The target is a bacterial anti-sigma factor antagonist.

Target sequence: MFTKEMKDDVTIIKINQDRLDAVVAPDLKTELLLSVDNGVTNVLIDLSAVNYADSSGLGALLFGLRQLKNLGGQLKLLGANNRVMSLIKIARLEKHLPNFEEKETALKSFHADV

Starting nanobody, numbered sequentially along the chain: QVQLVESGGGLVQAGGSLRLSCAASGSTFRIIKMGWYRQAPGKERELVAAINIIVGNTYYADSVKGRFTISRDNAKNTVYLQMNSLKPEDTAVYYCAAKLKDEDDPYWGQGTQVTVSS

Computed backbone of the complex, before any changes:
Amino acid sequence: MFTKEMKDDVTIIKINQDRLDAVVAPDLKTELLLSVDNGVTNVLIDLSAVNYADSSGLGALLFGLRQLKNLGGQLKLLGANNRVMSLIKIARLEKHLPNFEEKETALKSFHADV
Amino acid sequence: QVQLVESGGGLVQAGGSLRLSCAASGSTFRIIKMGWYRQAPGKERELVAAINIIVGNTYYADSVKGRFTISRDNAKNTVYLQMNSLKPEDTAVYYCAAKLKDEDDPYWGQGTQVTVSS
């Protein structure tokens, strides 16, 4: 369901599912809680395999954002398509869930402002 | 609301060591990250090292990995940069920065000069 790796104090979680929905959202929340419990503060969610997301999926992303923010950390998106980004824009969350096209650019952004 | 005061800079020969300090005062409970930047004349400012104040995770630029160590004394609201095996390329003004919860812009110290000769 998920692939995890770590680079430069950033944990990358790739969602290997076509849909980020109510089936996936509980497992993503659990994965984020486990990461936070292990001291992870910077998370990059790789959505490049995801073609569709709904409000449950967005809720899981916001849950992660809140958990990481409480620890002085950050959550960012990689490779979200236009459909996923439209959901985020409608919810007025684009500034809170920045999306990157390139992995290296995303990784560098976690340390750009301290 | 937060003030940062750097100290510990100076002139040192290549291969030597320096320890920089950055003391924070004011609304220090809001600080979530602190770090060190450096800027040499005619160059862009670059991040050298950072520490998450809440969890303690650290980050280092590739150019300083293995030579520099960032640390924090929680009781003193102070972060340190231990700089070992200094090279002439490390010559710069070193700035302390602090990121506060719910603020977009970091707070900056005035900077401390580090000069590494020969």

All structures and binding effects here are computer predictions, not measurements.

## Round 1: position 54

We begin with Ile54→Tyr in the binder's CDR2, where isoleucine rests against the target's helical Leu71. Judged against the starting design, the substitution is predicted to bind far more weakly. No reliable complex emerges, so there are no new contacts to read. A large aromatic ring may fit poorly here. The start remains our working design.

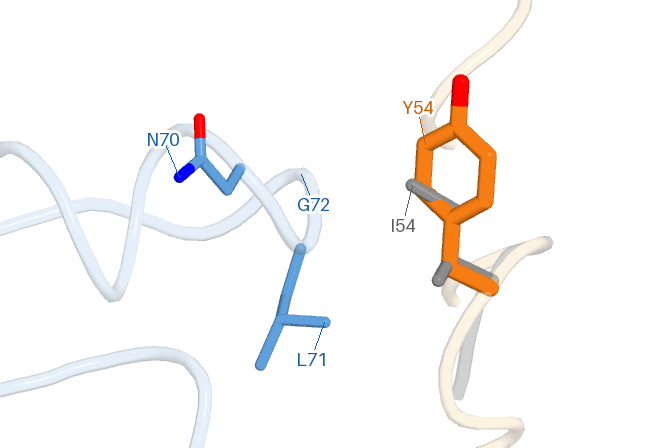
Ile54→Tyr near target Asn70, Leu71 and Gly72, with the old side chain gray, the new one orange and target residues blue. The close-ups each come from a single predicted structure, whose polar contacts are dashed; only those that persist from model to model count as bonds in the text.

## Round 2: positions 35 and 52

Next comes Gly35→Ala/Asn52→Gly. In CDR1, Gly35 grazes the target's last residue, Val114; in CDR2, Asn52 hydrogen-bonds to the backbone of target Leu71. The expected effect on affinity is strongly detrimental, and we discard the pair. The binding mode becomes uncertain. Glycine cannot make the side-chain bond, but the added methyl at 35 could also be responsible.

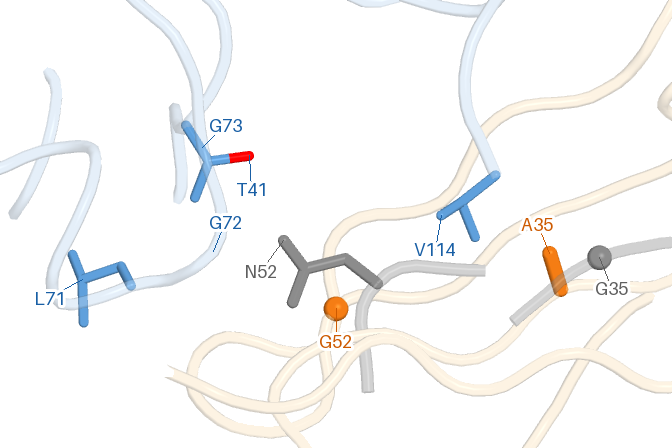
Gly35→Ala/Asn52→Gly near target Leu71, Gly72 and Val114.

## Round 3: position 55

Val55→Ile enlarges a CDR2 residue nestled against target Gly39, Thr41 and Leu71. The prediction calls binding greatly weakened relative to the working design, with no trustworthy pose. Since isoleucine keeps valine's chemistry and adds just one carbon, space may be tight. Valine stays.

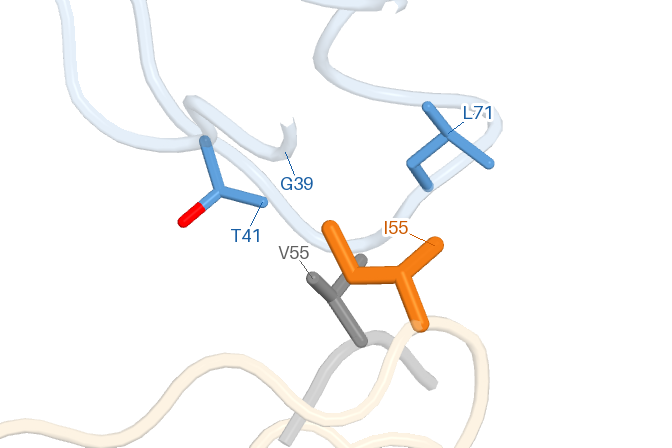
Val55→Ile beside target Gly39, Thr41 and Leu71.

## Round 4: position 55

Val55→Gln offers the same three target residues a longer, polar side chain. Compared with the working design, it confers sharply diminished predicted binding and is dropped. Again the nanobody cannot be placed with confidence. Both replacements are larger than valine, which suggests that size is the shared difficulty.

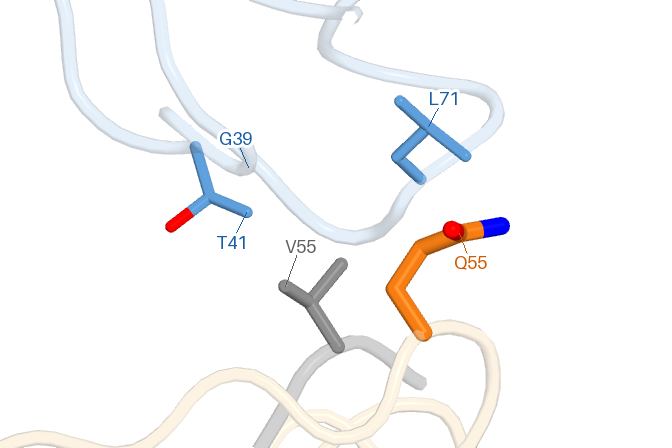
Val55→Gln beside target Gly39, Thr41 and Leu71.

## Round 5: position 59

Tyr59→Trp changes a CDR2 ring that lies against target Asp8 and His111. The computed effect on affinity is beneficial, and this becomes the working design.

Trp59 gives up Asp8 but both packs against His111 and hydrogen-bonds to it. An indole offers a broad face and an NH donor, which plausibly suit histidine. The gain comes despite two lost hydrogen bonds, from binder Tyr37 and Asn57 to the backbones of target Ala112 and Gly39, respectively.

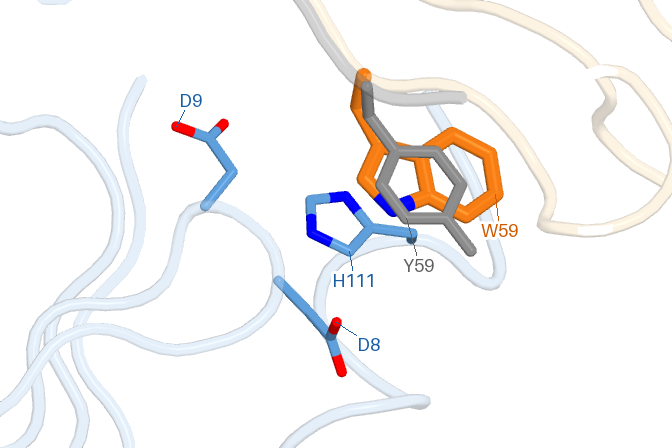
Tyr59→Trp near target Asp8, Asp9 and His111.

## Round 6: position 52

Asn52→Thr shortens the side chain that bonds to the backbone of target Leu71. Predicted binding is essentially unchanged relative to the working design, so we keep asparagine. Thr52 only brushes target Thr41, Leu71 and Gly72, while binder Asn57 regains its bond to the target's Gly39 backbone. One hydrogen bond may be compensating for another.

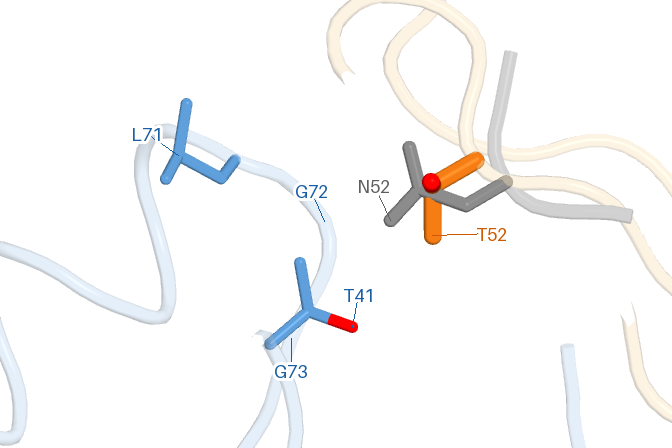
Asn52→Thr near target Thr41, Leu71 and Gly72.

## Round 7: positions 33 and 54

Consider Lys33→Ala/Ile54→Asn. Lys33, in CDR1, leans on target Val114, and Ile54 on target Leu71. Against the working design, the pair is predicted to bind much less well, and we set it aside. No dependable pose is found. Both substitutions remove nonpolar surface, a likely cost, but we cannot divide the blame.

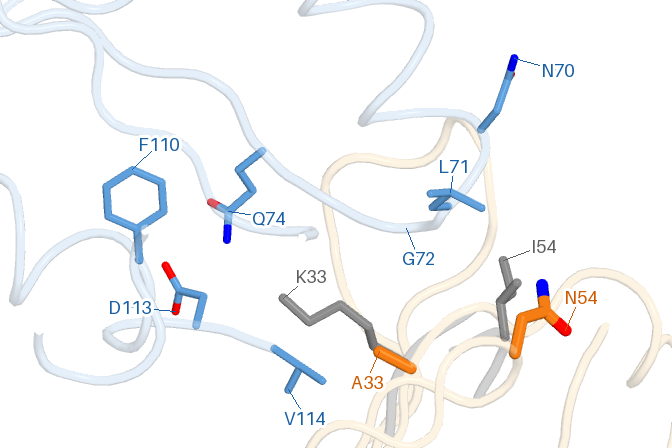
Lys33→Ala/Ile54→Asn laid onto the earlier design's pose, near target Leu71, Gly72 and Val114.

## Round 8: positions 32 and 99

In Ile32→Ala/Lys99→Arg, the CDR1 isoleucine starts out against target Gly72 and the CDR3 lysine against target Val114. The expected effect on affinity is favorable, and both substitutions enter the working design.

Ala32 only skims target Lys69 and Gly72. Arg99 keeps the packing on Val114 and adds a hydrogen bond to its backbone, a natural role for a guanidinium group with several donors. Binder Asp104 gains a salt bridge to target Lys69 and a hydrogen bond to target His96. Meanwhile, binder Val55 loses target Leu71, and binder Asn57 loses its bond to target Thr41. The new polar contacts may outweigh these losses, though neither substitution can be credited alone.

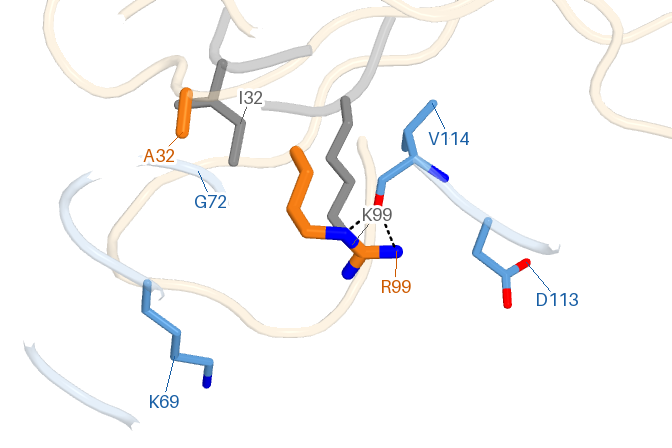
Ile32→Ala/Lys99→Arg near target Lys69, Gly72 and Val114.

## Round 9: positions 50 and 52

Ala50→Pro/Asn52→Ser alters two CDR2 residues: Ala50 now lightly touches target Val114, and Asn52 bonds to the backbone of target Leu71. Binding is computed to be greatly weakened, so the working design stands.

Pro50 makes no lasting contact, and Ser52 merely grazes Leu71. Binder Leu47 and Val55 pick up target His111 and Gly39, respectively, but Val55 leaves target Thr41 and binder Asp104 loses its bond to target His96. Proline may distort the backbone, serine may be too small, or both.

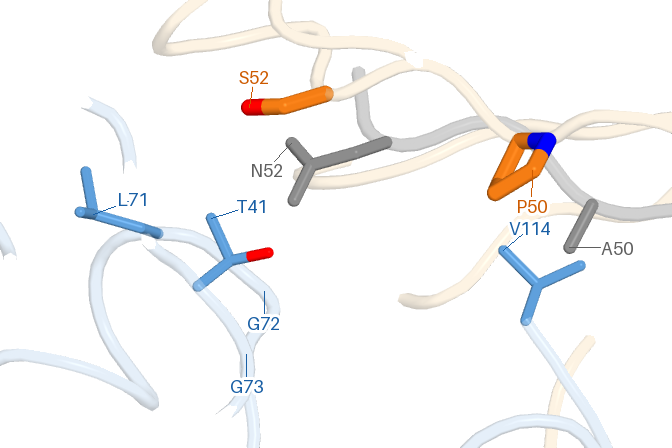
Ala50→Pro/Asn52→Ser near target Leu71, Gly72 and Val114.

## Round 10: position 59

Trp59→Tyr restores the original ring in place of the one that packs against and bonds to target His111. Judged against the working design, it confers no real change in predicted binding. Tyr59 keeps the packing without the hydrogen bond, suggesting that the bond matters little in this background. Tryptophan stays.

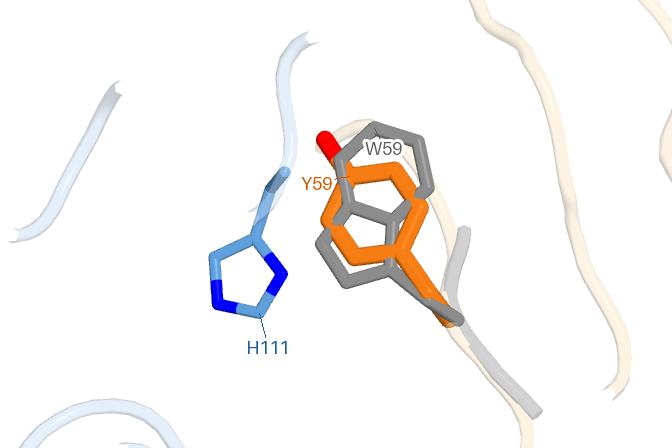
Trp59→Tyr beside target His111.

## Round 11: positions 52 and 99

Asn52→Gly/Arg99→Asn replaces the residues that bond to the backbones of target Leu71 and Val114; Arg99 also packs against that valine. The modelled effect on affinity is severely detrimental, and neither substitution is kept. The pose is unreliable. Shortening both side chains may release two anchors at once. Gly52 also featured in round 2, but never appears alone.

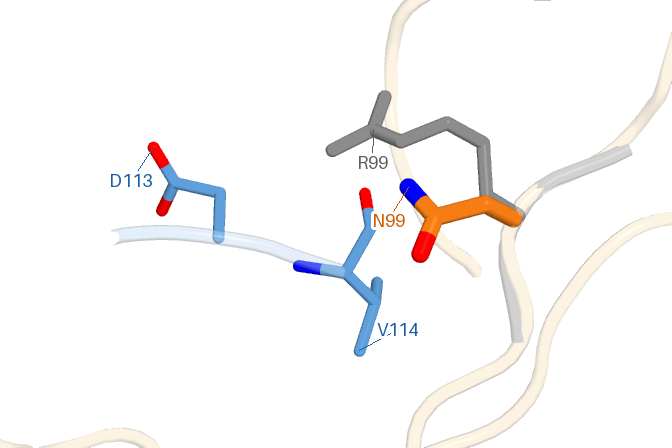
Arg99→Asn laid onto the earlier design's pose, near target Asp113 and Val114.

## Round 12: positions 54 and 97

Now take Ile54→Pro/Ala97→Val. Ile54 sits against target Leu71, while Ala97 in CDR3 just reaches target Val114. The prediction is weaker binding than the working design, which we retain.

Pro54 still meets Leu71, and Val97 now packs against Val114. Binder Val55 recovers Leu71, and binder Asn57 bonds to the target's Gly39 backbone. These contacts do not explain the decline.

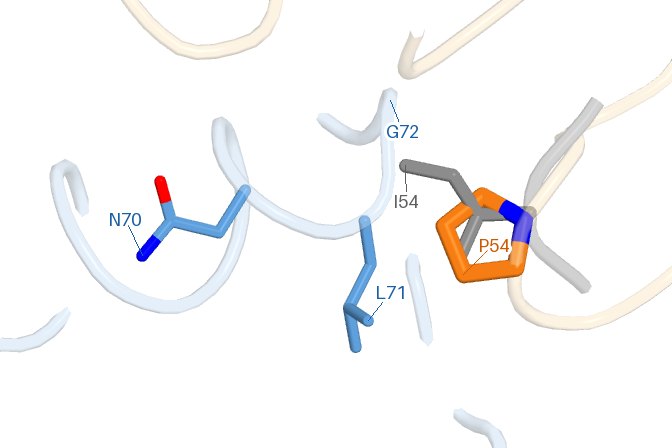
Ile54→Pro near target Asn70, Leu71 and Gly72.

## Round 13: position 101

Lys101→Leu removes a CDR3 charge in glancing contact with target Arg66, Lys69 and Asn70. Relative to the working design, predicted binding is about the same, and lysine stays.

Leu101 settles against Asn70, and binder Val55 and Asn57 regain target Leu71 and Thr41, respectively. However, binder Asp104 loses its links to target Lys69 and His96. Gains and losses may roughly cancel.

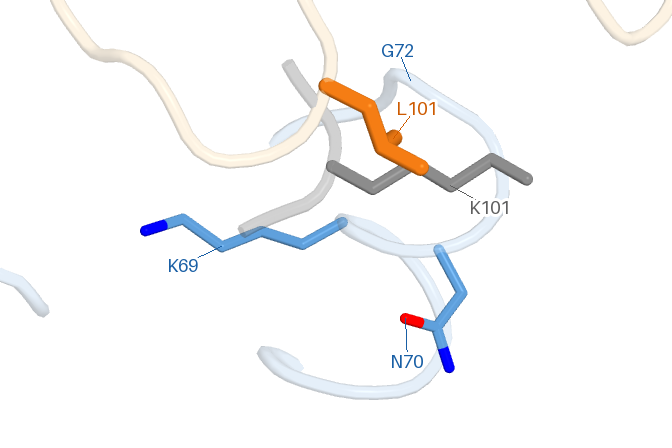
Lys101→Leu near target Lys69, Asn70 and Gly72.

## Round 14: position 52

Asn52→Thr returns, now alongside Ala32 and Arg99, again replacing the residue bonded to the target's Leu71 backbone. The expected effect on affinity is strongly beneficial, and the variant becomes the working design.

Thr52 packs against target Gly72, as binder Lys33 now does too. Binder Val55 gains target Gly39 and Leu71, although binder Asp104 loses its bond to target His96. Glycine leaves the backbone exposed, and a compact, branched threonine may fit closely over it. The same substitution was neutral in round 6, so its value apparently depends on the changes made at 32 and 99.

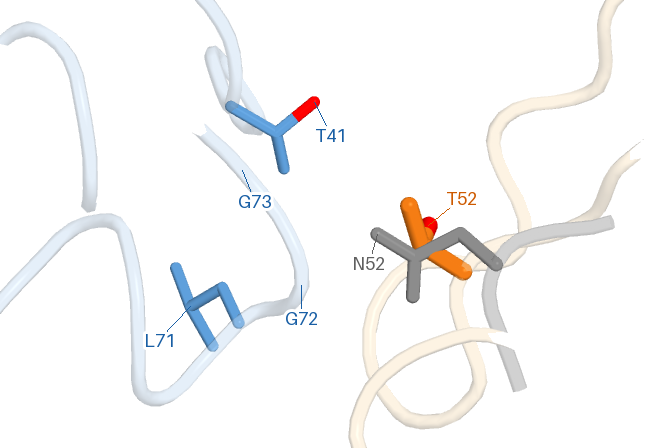
Asn52→Thr near target Thr41, Leu71 and Gly72.

## Round 15: positions 57 and 106

In Asn57→Ala/Pro106→Leu, the CDR2 asparagine currently hydrogen-bonds to target Thr41 and the Gly39 backbone, while the CDR3 proline grazes target Val114. Binding is predicted to weaken relative to the working design, and we drop the pair.

Ala57 has no stable contact. Leu106 packs against Val114, but binder Arg99 loses a bond to the backbone of target Gly72. The extra nonpolar contact probably cannot repay the lost hydrogen bonds, though the substitutions are not tested separately.

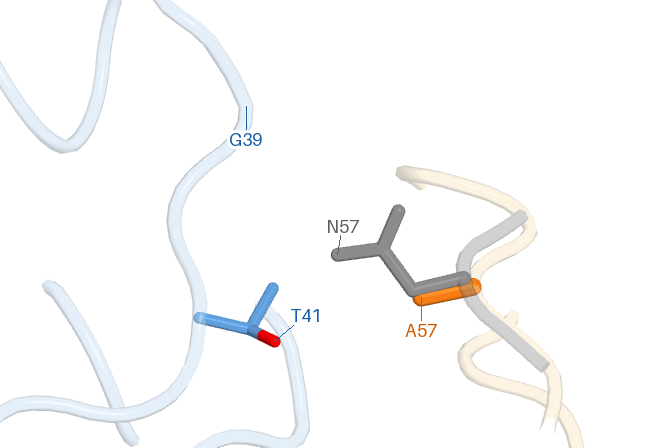
Asn57→Ala near target Gly39 and Thr41.

## Round 16: position 59

We revisit Trp59→Tyr with Thr52 in place; tryptophan still packs against and bonds to target His111. Compared with the working design, the substitution leaves computed binding much as it was. Tyrosine again preserves only the packing, so aromatic contact seems sufficient here. We keep Trp59.

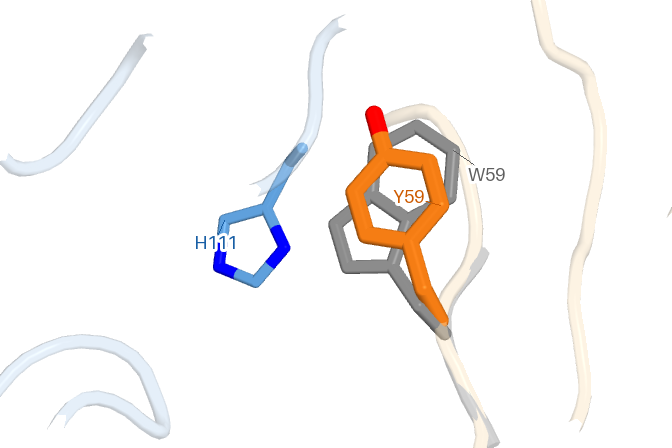
Trp59→Tyr beside target His111.

## Round 17: positions 59 and 101

Trp59→Tyr/Lys101→Leu changes both the ring on target His111 and the lysine that now rests against target Asn70. The predicted effect on affinity is strongly detrimental, and the pair is rejected.

Both new residues still pack against those partners, though Tyr59 lacks the hydrogen bond. Elsewhere, binder Lys33 and Thr52 leave target Gly72, and the salt bridge from binder Asp104 to target Lys69 breaks. Since Tyr59 alone was neutral, suspicion falls on Leu101 or the combination.

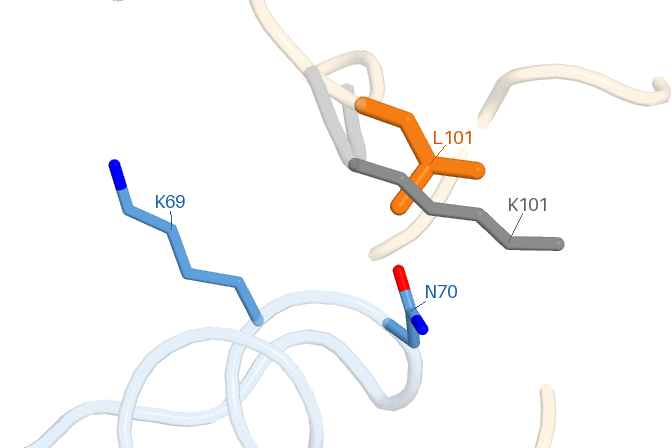
Lys101→Leu near target Lys69 and Asn70.

## Round 18: position 101

Lys101→Leu now appears alone, replacing the lysine against target Asn70. Predicted binding is greatly weakened relative to the working design, so Lys101 stays.

Leucine keeps the Asn70 contact, yet binder Lys33 and Thr52 again lose target Gly72, and binder Ile54 loses target Leu71. Leucine may disturb the close fit that came with Thr52, which would explain why it was tolerated in round 13.

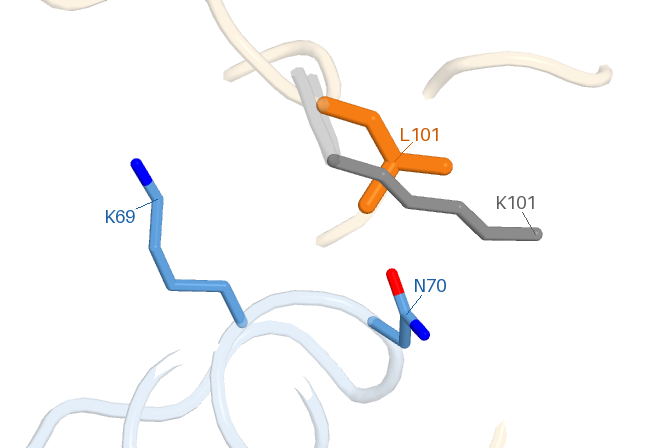
Lys101→Leu near target Lys69 and Asn70.

## Round 19: position 33

Lys33→Thr shortens a side chain spanning target Gly72 and Val114. Judged against the working design, it confers greatly diminished predicted binding and is not kept. No credible pose remains. Threonine probably lacks the reach of lysine's long hydrocarbon stem, a reading also consistent with Ala33 in round 7.

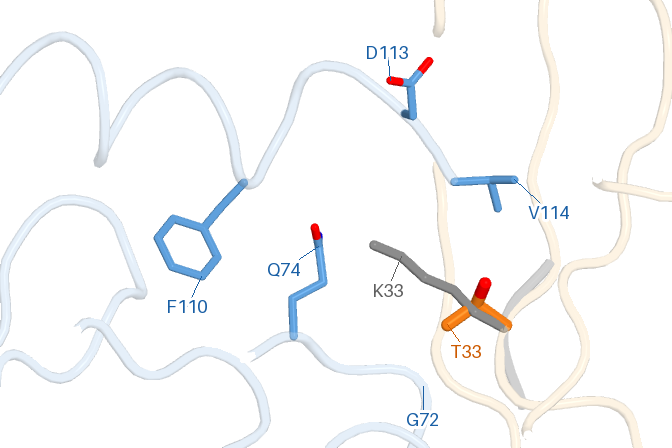
Lys33→Thr laid onto the earlier design's pose, near target Gly72, Gln74 and Val114.

## What the predictions favor

The best design is that of round 14, carrying Ile32→Ala/Asn52→Thr/Tyr59→Trp/Lys99→Arg. It has a confidently modelled interface and is predicted to bind far better than the start.

Final sequence: QVQLVESGGGLVQAGGSLRLSCAASGSTFRIAKMGWYRQAPGKERELVAAITIIVGNTWYADSVKGRFTISRDNAKNTVYLQMNSLKPEDTAVYYCAARLKDEDDPYWGQGTQVTVSS

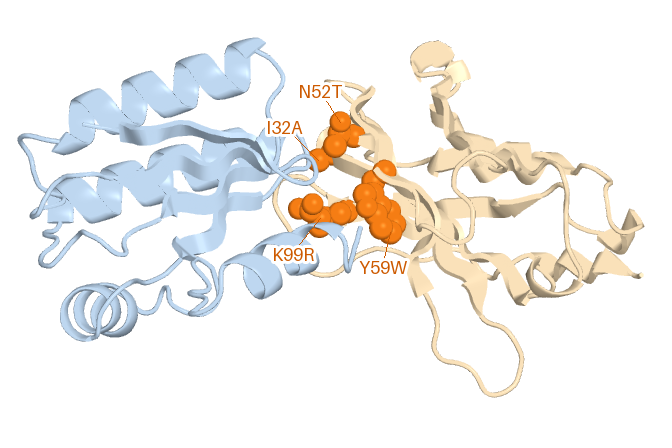
The final complex, with the target pale blue, the binder pale orange and side chains that differ from the start as orange spheres.

Around target Leu71 and Gly72, the predictions favor a close fit: compact threonine at binder position 52, given Ala32 and Arg99, and aliphatic isoleucine at 54 and valine at 55. The neighboring target loop at Gly39 and Thr41 suits a hydrogen-bonding amide, Asn57.

At the end of the target chain, Val114 is held by long side chains at binder positions 33 and 99, together with framework Tyr37 and Leu47. Arg99 and Tyr37 bond to its backbone, and Arg99 also reaches the backbone of target Gly72. Target His111 takes an aromatic ring at binder position 59, with tryptophan favored early and tyrosine comparable later. On the target helix, Lys69 pairs with acidic binder Asp104, and Asn70 supports binder Lys101.

The predictions argue against enlarging position 55, placing tyrosine at 54, shortening 33, or using leucine at 101 once Thr52 is present. Glycine or serine at 52, proline at 50 or 54, alanine at 57 and asparagine at 54 or 99 are also suspect, though each was seen only in a pair. Above all, the predictions favor keeping the whole fit around target Leu71 and Gly72 intact, since a substitution can hold its own contact while its neighbors lose theirs.